# Side-chain changes in an antibody Fv modelled against a zinc-binding protein

The target is a zinc-binding protein, or possibly one domain of it. The site is a polar surface of helices and adjoining loops, with a few small hydrophobic patches. All structures and binding effects described here are predicted by computation, and none has been measured.

Target sequence: MIQRQDYRKLPIVYACSGCSSAAQTANYIALKLDRDGEAEMSCISGVGGNVAHLVNIARSGRPIIALDGCPLACTLHCLAQRRISADYHLQLHEHGVRKKYHADFDREQADRIAAEVALEARRLRTQEDSEKNVDSEPTDCRTSKSGQA

Starting Fv: VH: DVQLQESGPSLVKPSQTLSLTCSVTGDSISLNELSWIRKFPGNRLEYMGYVNIAGNIHYNPSLKSRISITRDTSKNQYYLDLNSVTTEDTATYYCANNVIGYWGQGTLVTVSA VL: DIVLTQSPATLSVTPGNSVSLSCRASQSVKRDLHWYQQKSHESPRLLIKYARRRASGIPSRFRGRGRGTRFRLSINSVETEDFGMYFCQQSEDDTITFGGGTKLEIK

In silico complex, binder last:
Amino acid sequence: MIQRQDYRKLPIVYACSGCSSAAQTANYIALKLDRDGEAEMSCISGVGGNVAHLVNIARSGRPIIALDGCPLACTLHCLAQRRISADYHLQLHEHGVRKKYHADFDREQADRIAAEVALEARRLRTQEDSEKNVDSEPTDCRTSKSGQA
Amino acid sequence: DVQLQESGPSLVKPSQTLSLTCSVTGDSISLNELSWIRKFPGNRLEYMGYVNIAGNIHYNPSLKSRISITRDTSKNQYYLDLNSVTTEDTATYYCANNVIGYWGQGTLVTVSA
Amino acid sequence: DIVLTQSPATLSVTPGNSVSLSCRASQSVKRDLHWYQQKSHESPRLLIKYARRRASGIPSRFRGRGRGTRFRLSINSVETEDFGMYFCQQSEDDTITFGGGTKLEIK
Repeated sequence: MIQRQDYRKLPIVYACSGCSSAAQTANYIALKLDRDGEAEMSCISGVGGNVAHLVNIARSGRPIIALDGCPLACTLHCLAQRRISADYHLQLHEHGVRKKYHADFDREQADRIAAEVALEARRLRTQEDSEKNVDSEPTDCRTSKSGQA
Repeated sequence: DVQLQESGPSLVKPSQTLSLTCSVTGDSISLNELSWIRKFPGNRLEYMGYVNIAGNIHYNPSLKSRISITRDTSKNQYYLDLNSVTTEDTATYYCANNVIGYWGQGTLVTVSA
Repeated sequence: DIVLTQSPATLSVTPGNSVSLSCRASQSVKRDLHWYQQKSHESPRLLIKYARRRASGIPSRFRGRGRGTRFRLSINSVETEDFGMYFCQQSEDDTITFGGGTKLEIK
């Protein structure tokens, strides 16, 4: 867990769910990025399920990294249902991750891929306008307006 | 790297159907979305419709009675049909992936007798 | 449909000076407002997404501001390659709409 870092300035990372080693690799990479302070992991099932607070986070304008373990691209599909697109999408099967059932994922492979995604997360972060947002709320999409609509 | 290219007739007669193809290279359309947009003389842009990665379609309500958007993932192509055209449909037609900001080159279609 | 009104329609500027372009929405589009540039004989190019975030490869002299119904695009120290048309576009509604454009031309 990162101390004292403003998570609101990080890219958001979503990872697909599932029982295969490829899906577990995606989840591990997302968690590692979050714990290393490279991206903030958020809940893809909340976006797919149209949970208002989680959809609002996804629509915040922050860069989005989407990690999919297999060609079905469930993470992208959940985002697309909310008319949200990823700024960076990684399909792990195209990066040497083989889908295995009833087996653990290759942690060294996952760490190498996580390092590559971390570079992309930094690139996305440095391209964002750093203008401060003084009206940020911790749990809701901001609904306060500073003036004329 | 990713390229979008519109193709189709440059001249269409009134009352006919305008049919355009958007060919995509450098990426698979099964993981992408695409919009059709046209630019009228005088620089006005009009969104026509889009298709998302799941194949779900949204049409501009002003065109809904005359427009059809489809795709063929095996050919990596999107298609636009606009029925019953008039001279007011004369425009440059673009296909675009609005999220990553890639637009095709555009193709001018003139509707004239 | 959400109407986007851009002003001015034409803006004449000497290179090196700074300009600001306006886009007003007929109802709130939150932060779902994007800016495009179209130079002569070229396709539109995304400059700014979600009101403030520069697209990849866009120089820092381009800056977006606003939320709700009032948005601005600033270009600090205009360069000769910046002349052309500028469009705003909203994606808050399912029916995407564009502004009428601002032509940026050499004074």

Numbering is sequential along each chain. Binder residues carry the prefix VH or VL, and unprefixed residues belong to the target.

In the starting model, VH Leu31 rests on Leu76, and VH Ile53 covers Leu76, His77 and Ala80. VH Tyr50 and the backbone of VL Asp94 hydrogen-bond to Arg83. VL Tyr50 lies over Gly61, VL Asp32 pairs with Arg59, and VL Lys49 and VL Arg53 pair with Asp87. Each variant is compared with the parent sequence, the best design up to that point.

Variant 1. VH Leu31→Thr + VH Asn56→Ala is expected to hurt binding severely. In the parent, VH Leu31 of CDR-H1 contacts Leu76, while VH Asn56 of CDR-H2 only grazes Gln81. The variant cannot be placed reliably on the target. Shorter, more polar threonine may cover Leu76 poorly, but either change could be responsible. Neither is kept.

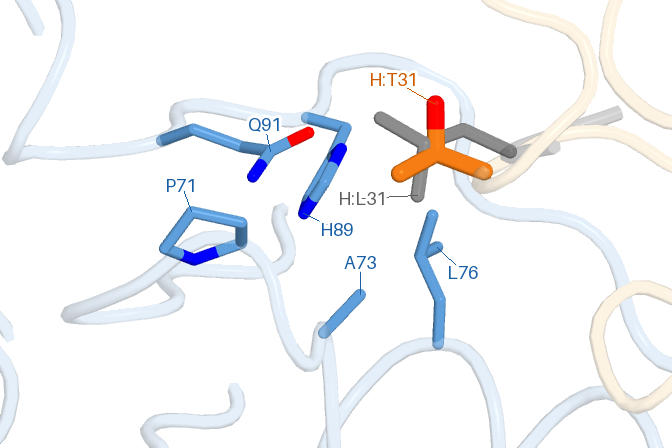
VH Leu31→Thr near Ala73, Leu76 and Gln91, with the old side chain gray, the new one orange and target residues blue. Dashes in these pictures mark polar contacts in a single prediction; the description keeps to bonds found in a majority of the models.

Variant 2. A large loss is expected from VH Asn56→Thr + VL Tyr50→Arg. The ring of VL Tyr50, in CDR-L2, lies against Gly61, where the absence of a side chain lets a flat group approach the backbone. Arginine would put a flexible positive group there, close to Arg59. No dependable complex emerges, and the effect cannot be separated from that of replacing VH Asn56 near Gln81. The parent sequence stands.

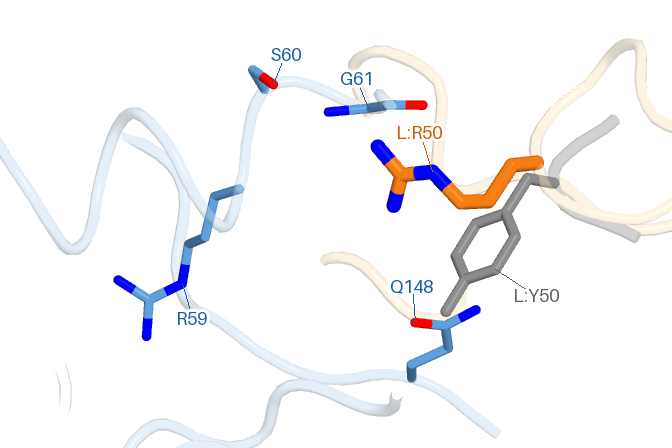
VL Tyr50→Arg beside Arg59, Ser60 and Gly61.

Variant 3. VH Leu34→Ser + VH Ala54→Ser is expected to help. VH position 34, in CDR-H1, makes no lasting target contact with either residue. In CDR-H2, VH Ala54 only skims His77 and Gln81, whereas the serine hydroxyl hydrogen-bonds to His77. The Fv also moves: VL Arg53 bonds to the Gly61 backbone, and the backbones of VL Ser91 and VL Glu92 bond to Arg83 in place of VL Asp94. Packing of VH Tyr50 on Arg83 and VH Val99 on Ser85 is lost. The gain may reflect the new hydroxyl or the wider rearrangement, and both changes enter the parent sequence.

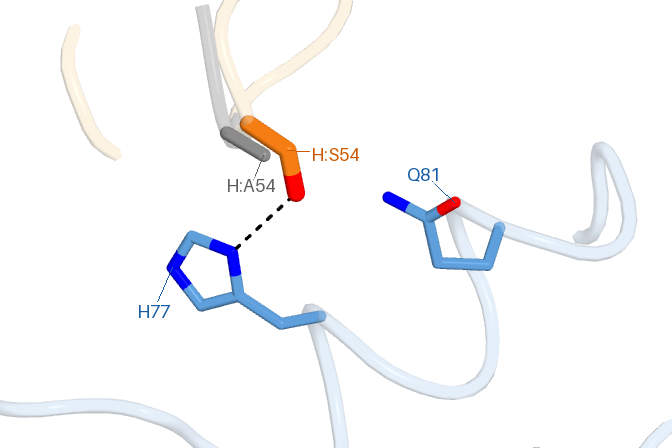
VH Ala54→Ser with His77 and Gln81.

Variant 4. With VH Leu31→Tyr + VL Ser28→Gln, little difference is expected. In a shifted complex, the tyrosine keeps the leucine's contact with Leu76, reaches Ala73, His89 and Gln91, and hydrogen-bonds to Gln91. VL position 28, in CDR-L1, has no stable partner before or after. A large ring evidently fits, though the contacts do not explain why its wider reach brings no gain. The pair is not adopted.

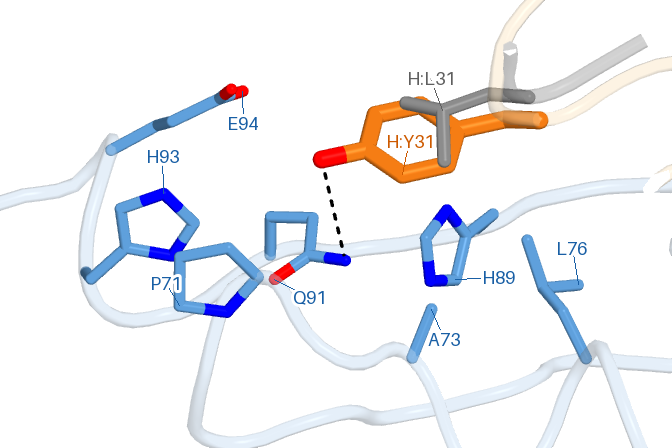
VH Leu31→Tyr among Ala73, Leu76, His89 and Gln91.

Variant 5. VL Arg53→Lys is expected to hurt. This CDR-L2 arginine forms a salt bridge with Asp87, bonds to the Gly61 backbone and lies against Pro63 and Glu128. The Fv repositions, leaving lysine merely resting on Gly61. Since the charge is conserved, the loss suggests a need for arginine's reach and its flat guanidinium group, which can serve several partners at once. Arginine stays.

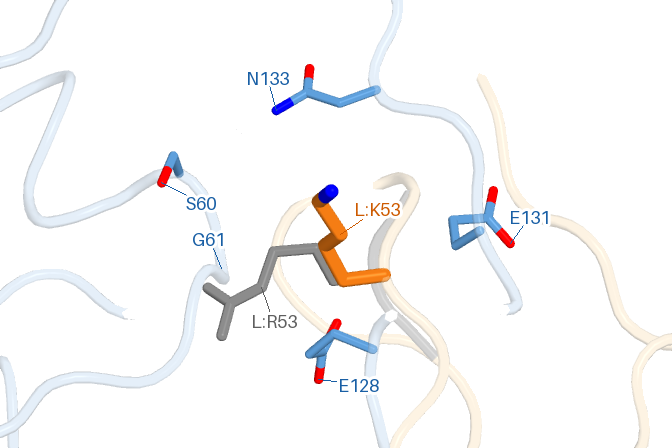
VL Arg53→Lys near Gly61, Glu128 and Glu131, with the old binder superposed on the new pose.

Variant 6. VH Ile53→Pro + VL Asp32→Val is expected to help binding. In CDR-H2, proline keeps only Ala80 from the isoleucine's patch of Leu76, His77 and Ala80. In CDR-L1, valine trades the aspartate's salt bridge with Arg59 for packing against that residue. As the Fv resettles, VH Glu33 pairs with Arg83, VH Tyr50 returns to Arg83, and VH Asn56 hydrogen-bonds to Gln81. The bonds from VL Arg53 to Gly61, and from VL Ser91 and VL Glu92 to Arg83, disappear. Proline may stiffen its loop, and valine may suit the aliphatic stem of Arg59, but neither is tested alone. Both are carried forward.

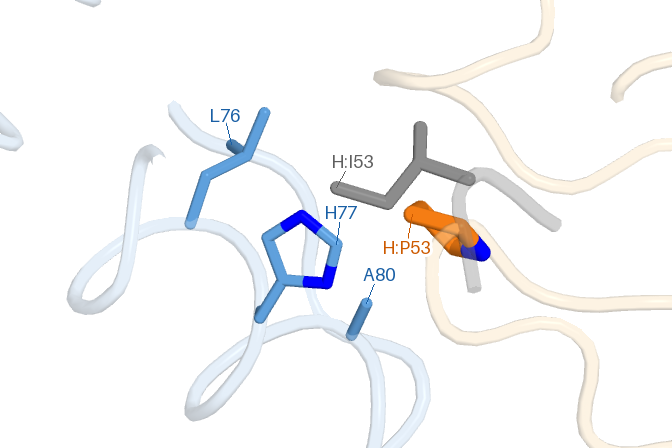
VH Ile53→Pro facing Leu76, His77 and Ala80.

Variant 7. VL Tyr50→Lys is expected to hurt badly. The parent's tyrosine now spans Arg59 and Gly61, and with lysine the model finds no trustworthy binding position. This single change echoes variant 2: a flexible cation probably cannot replace the ring's flat surface, and it may also be repelled by Arg59. Tyrosine is retained.

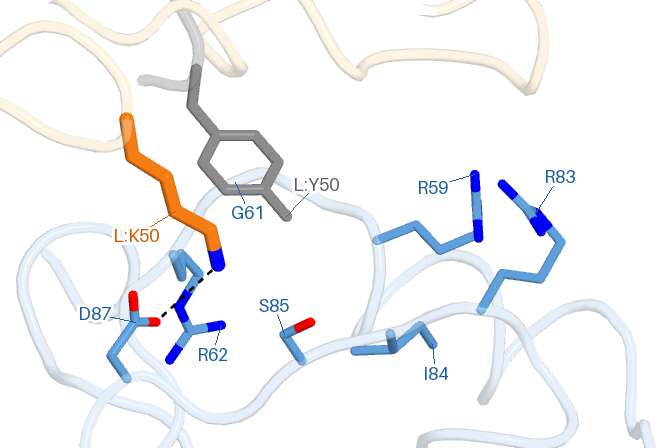
VL Tyr50→Lys near Arg59, Gly61 and Arg62.

Variant 8. For VL Arg53→Pro, the expected effect is a severe loss. The arginine lies on Pro63 and pairs with Asp87, and the variant has no well-defined placement. Proline lacks both the charge and the length for that salt bridge and may also distort CDR-L2. It is discarded.

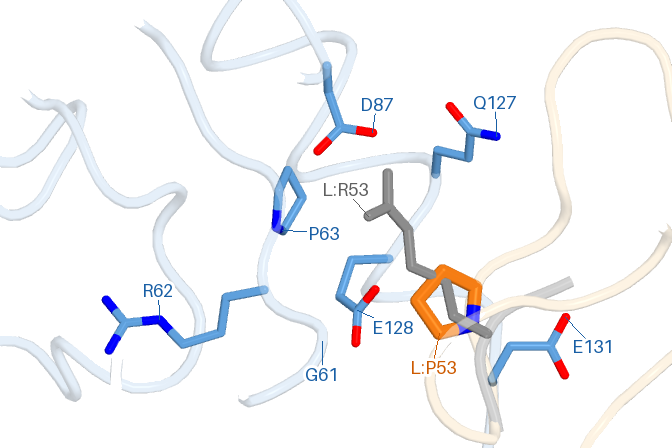
VL Arg53→Pro with Gly61, Pro63 and Asp87.

Variant 9. VH Tyr50→Leu + VL Arg53→Glu is expected to hurt greatly. The first change removes a CDR-H2 ring from Arg83, and the second reverses the charge facing Asp87. The resulting complex is too uncertain to assign contacts. Given variants 5 and 8, losing VL Arg53 could suffice, so the importance of VH Tyr50 remains unresolved. The parent sequence is unchanged.

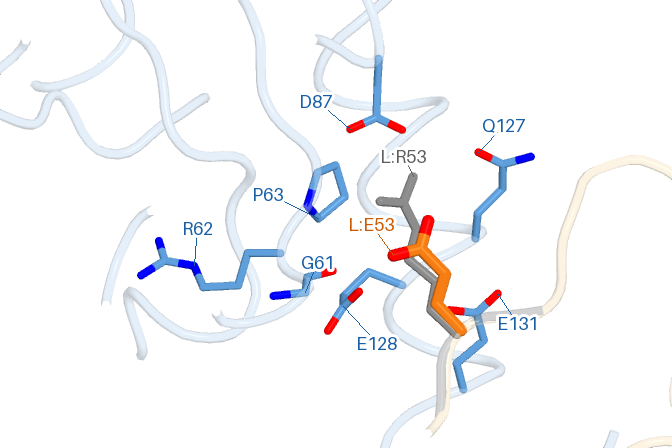
VL Arg53→Glu near Pro63 and Asp87, with the variant superposed on the earlier design's pose.

Variant 10. Binding is expected to suffer heavily from VH Asn56→Ser + VL Val32→Ala. Serine only brushes Gln81, to which asparagine hydrogen-bonds, and alanine loses the valine's hold on Arg59. The Fv shifts, giving up the links from VH Glu33 to Arg83, VH Ser54 to His77 and VH Val99 to Ile84. VH Pro53 gains His77, and VL Ser91 and VL Glu92 regain backbone bonds to Arg83, but these do not compensate. Both new side chains may simply be too short, and neither is kept.

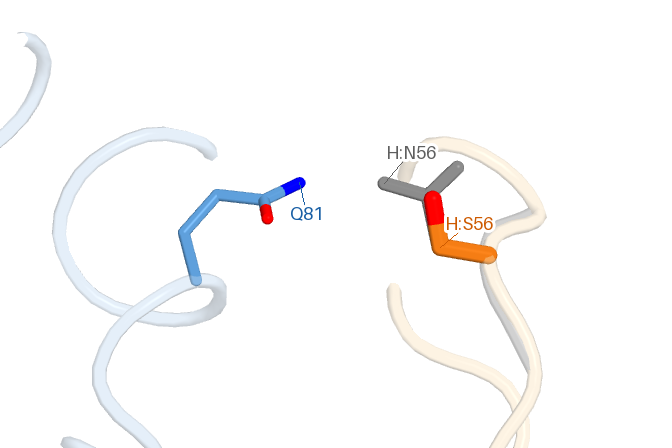
VH Asn56→Ser beside Gln81.

Variant 11. VL Tyr50→Asp is expected to hurt considerably. Aspartate hardly reaches Arg59 and leaves Gly61 uncovered. The displaced Fv also loses contacts from VL Lys30 to the target's Asn56, VL Lys49 to Asp87 and VL Arg53 to Pro63. Because both charge signs fare poorly here, the ring's shape and packing probably matter more than electrostatics. Tyrosine remains.

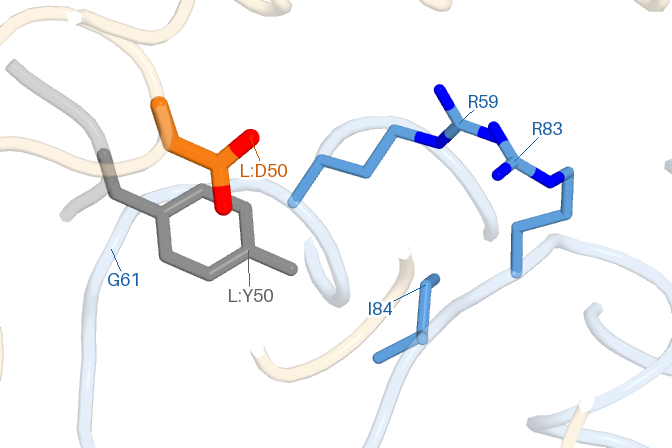
VL Tyr50→Asp with Arg59 and Gly61.

Variant 12. VH Glu33→Ile is expected to help. The CDR-H1 glutamate forms a salt bridge with Arg83, whereas isoleucine packs against both Arg83 and Ala80. VH Pro53 gains His77, VL Arg53 recovers its bond to Gly61, and the VL Ser91 backbone bonds to Arg83. VH Ser54 loses its hydrogen bonds to His77 and Gln81, and VH Val99 leaves Ile84. A plausible reading is that a hydrophobic group suits Ala80 and the arginine's stem, while CDR-L3 satisfies the charged tip. This change joins the parent sequence.

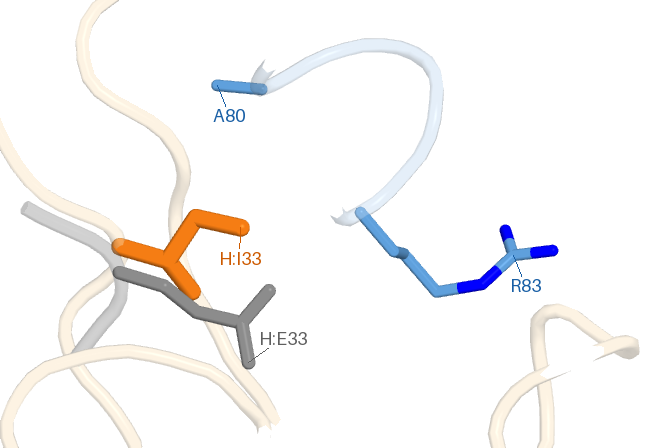
VH Glu33→Ile against Ala80 and Arg83.

Variant 13. VH Ile33→Glu + VL Glu92→Tyr is expected to hurt. The reversion exchanges packing on Ala80 and Arg83 for the earlier salt bridge. In CDR-L3, tyrosine lies on Arg59 and keeps the backbone bond to it, but loses the glutamate's salt bridge with Arg59 and backbone bond to Arg83. In the altered pose, VL Asp94 no longer pairs with Arg83, while VL Arg31 pairs with Glu137. Undoing variant 12 could account for the loss, leaving the tyrosine's own effect unclear. Both changes are dropped.

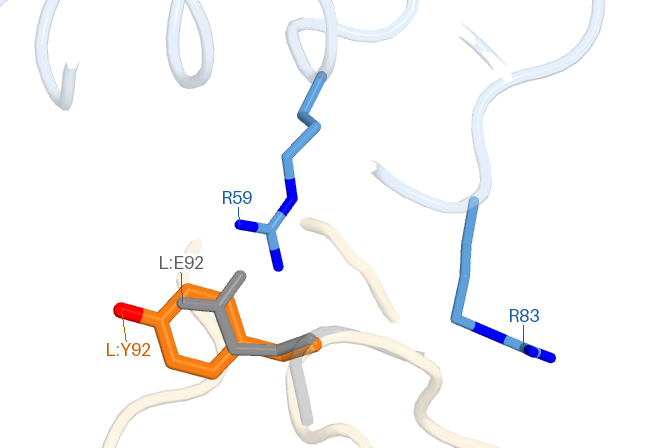
VL Glu92→Tyr with Arg59 and Arg83.

Variant 14. VH Asn52→Thr + VL Arg52→Ser is expected to leave binding about the same. Either residue at VH position 52, in CDR-H2, only skirts Ala80 and Gln81. In CDR-L2, serine gives up the arginine's salt bridge with Asp135 but hydrogen-bonds to Asp129 and the Ser130 backbone and touches Glu131. One set of polar contacts seems to substitute for another. The parent sequence is kept.

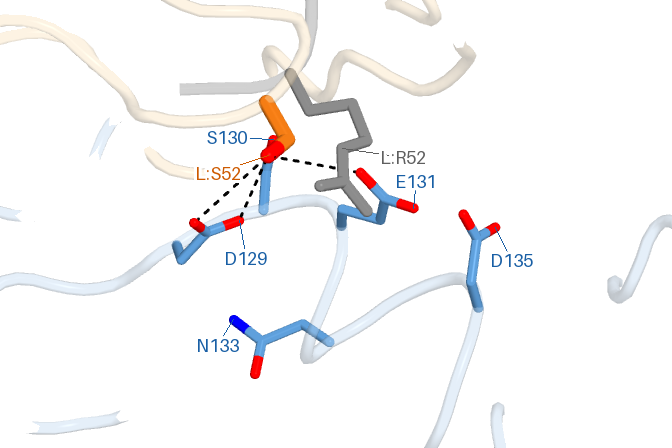
VL Arg52→Ser near Asp129, Ser130, Glu131 and Asp135.

Variant 15. No appreciable effect is expected from VH Asn56→Lys. The hydrogen bond to Gln81 gives way to a glancing contact, and the Fv shifts. That bond therefore appears dispensable in this parent, which cautions against blaming this position alone for variants 1, 2 and 10. Asparagine is retained.

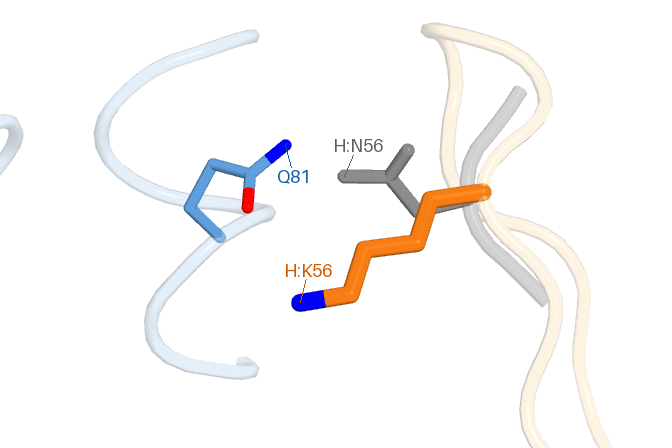
VH Asn56→Lys next to Gln81.

The best design is variant 12, which has a confidently modelled interface and is predicted to bind far better than the starting Fv. It carries VH Glu33→Ile + VH Leu34→Ser + VH Ile53→Pro + VH Ala54→Ser + VL Asp32→Val.

Final Fv: VH: DVQLQESGPSLVKPSQTLSLTCSVTGDSISLNISSWIRKFPGNRLEYMGYVNPSGNIHYNPSLKSRISITRDTSKNQYYLDLNSVTTEDTATYYCANNVIGYWGQGTLVTVSA VL: DIVLTQSPATLSVTPGNSVSLSCRASQSVKRVLHWYQQKSHESPRLLIKYARRRASGIPSRFRGRGRGTRFRLSINSVETEDFGMYFCQQSEDDTITFGGGTKLEIK

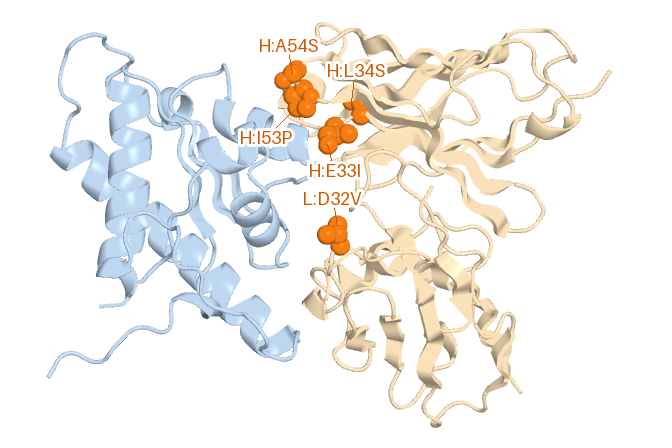
The final complex, with the target pale blue, the binder pale orange and side chains that differ from the start as orange spheres.

The predictions most clearly favor tyrosine at VL 50, covering Arg59 and Gly61, and arginine at VL 53, linking Gly61, Pro63 and Asp87. They argue against charged replacements for that tyrosine, and against even lysine in place of that arginine. At VH 33 they favor hydrophobic isoleucine over glutamate. Arg83 is then flanked by VH Ile33, VH Tyr50, VH Val99 and VL Ile96, with polar partners supplied by the CDR-L3 backbone and VL Asp94.

On evidence from paired changes only, the predictions also favor valine at VL 32 against Arg59, proline at VH 53 over His77 and Ala80, serines at VH 34 and VH 54, and a bulky residue at VH 31 on Leu76. VH 52, VH 56 and VL 52 accept at least one polar alternative. Overall, the modelled target prefers close packing along its arginines and small residues, and an added salt bridge is no sure substitute for that fit.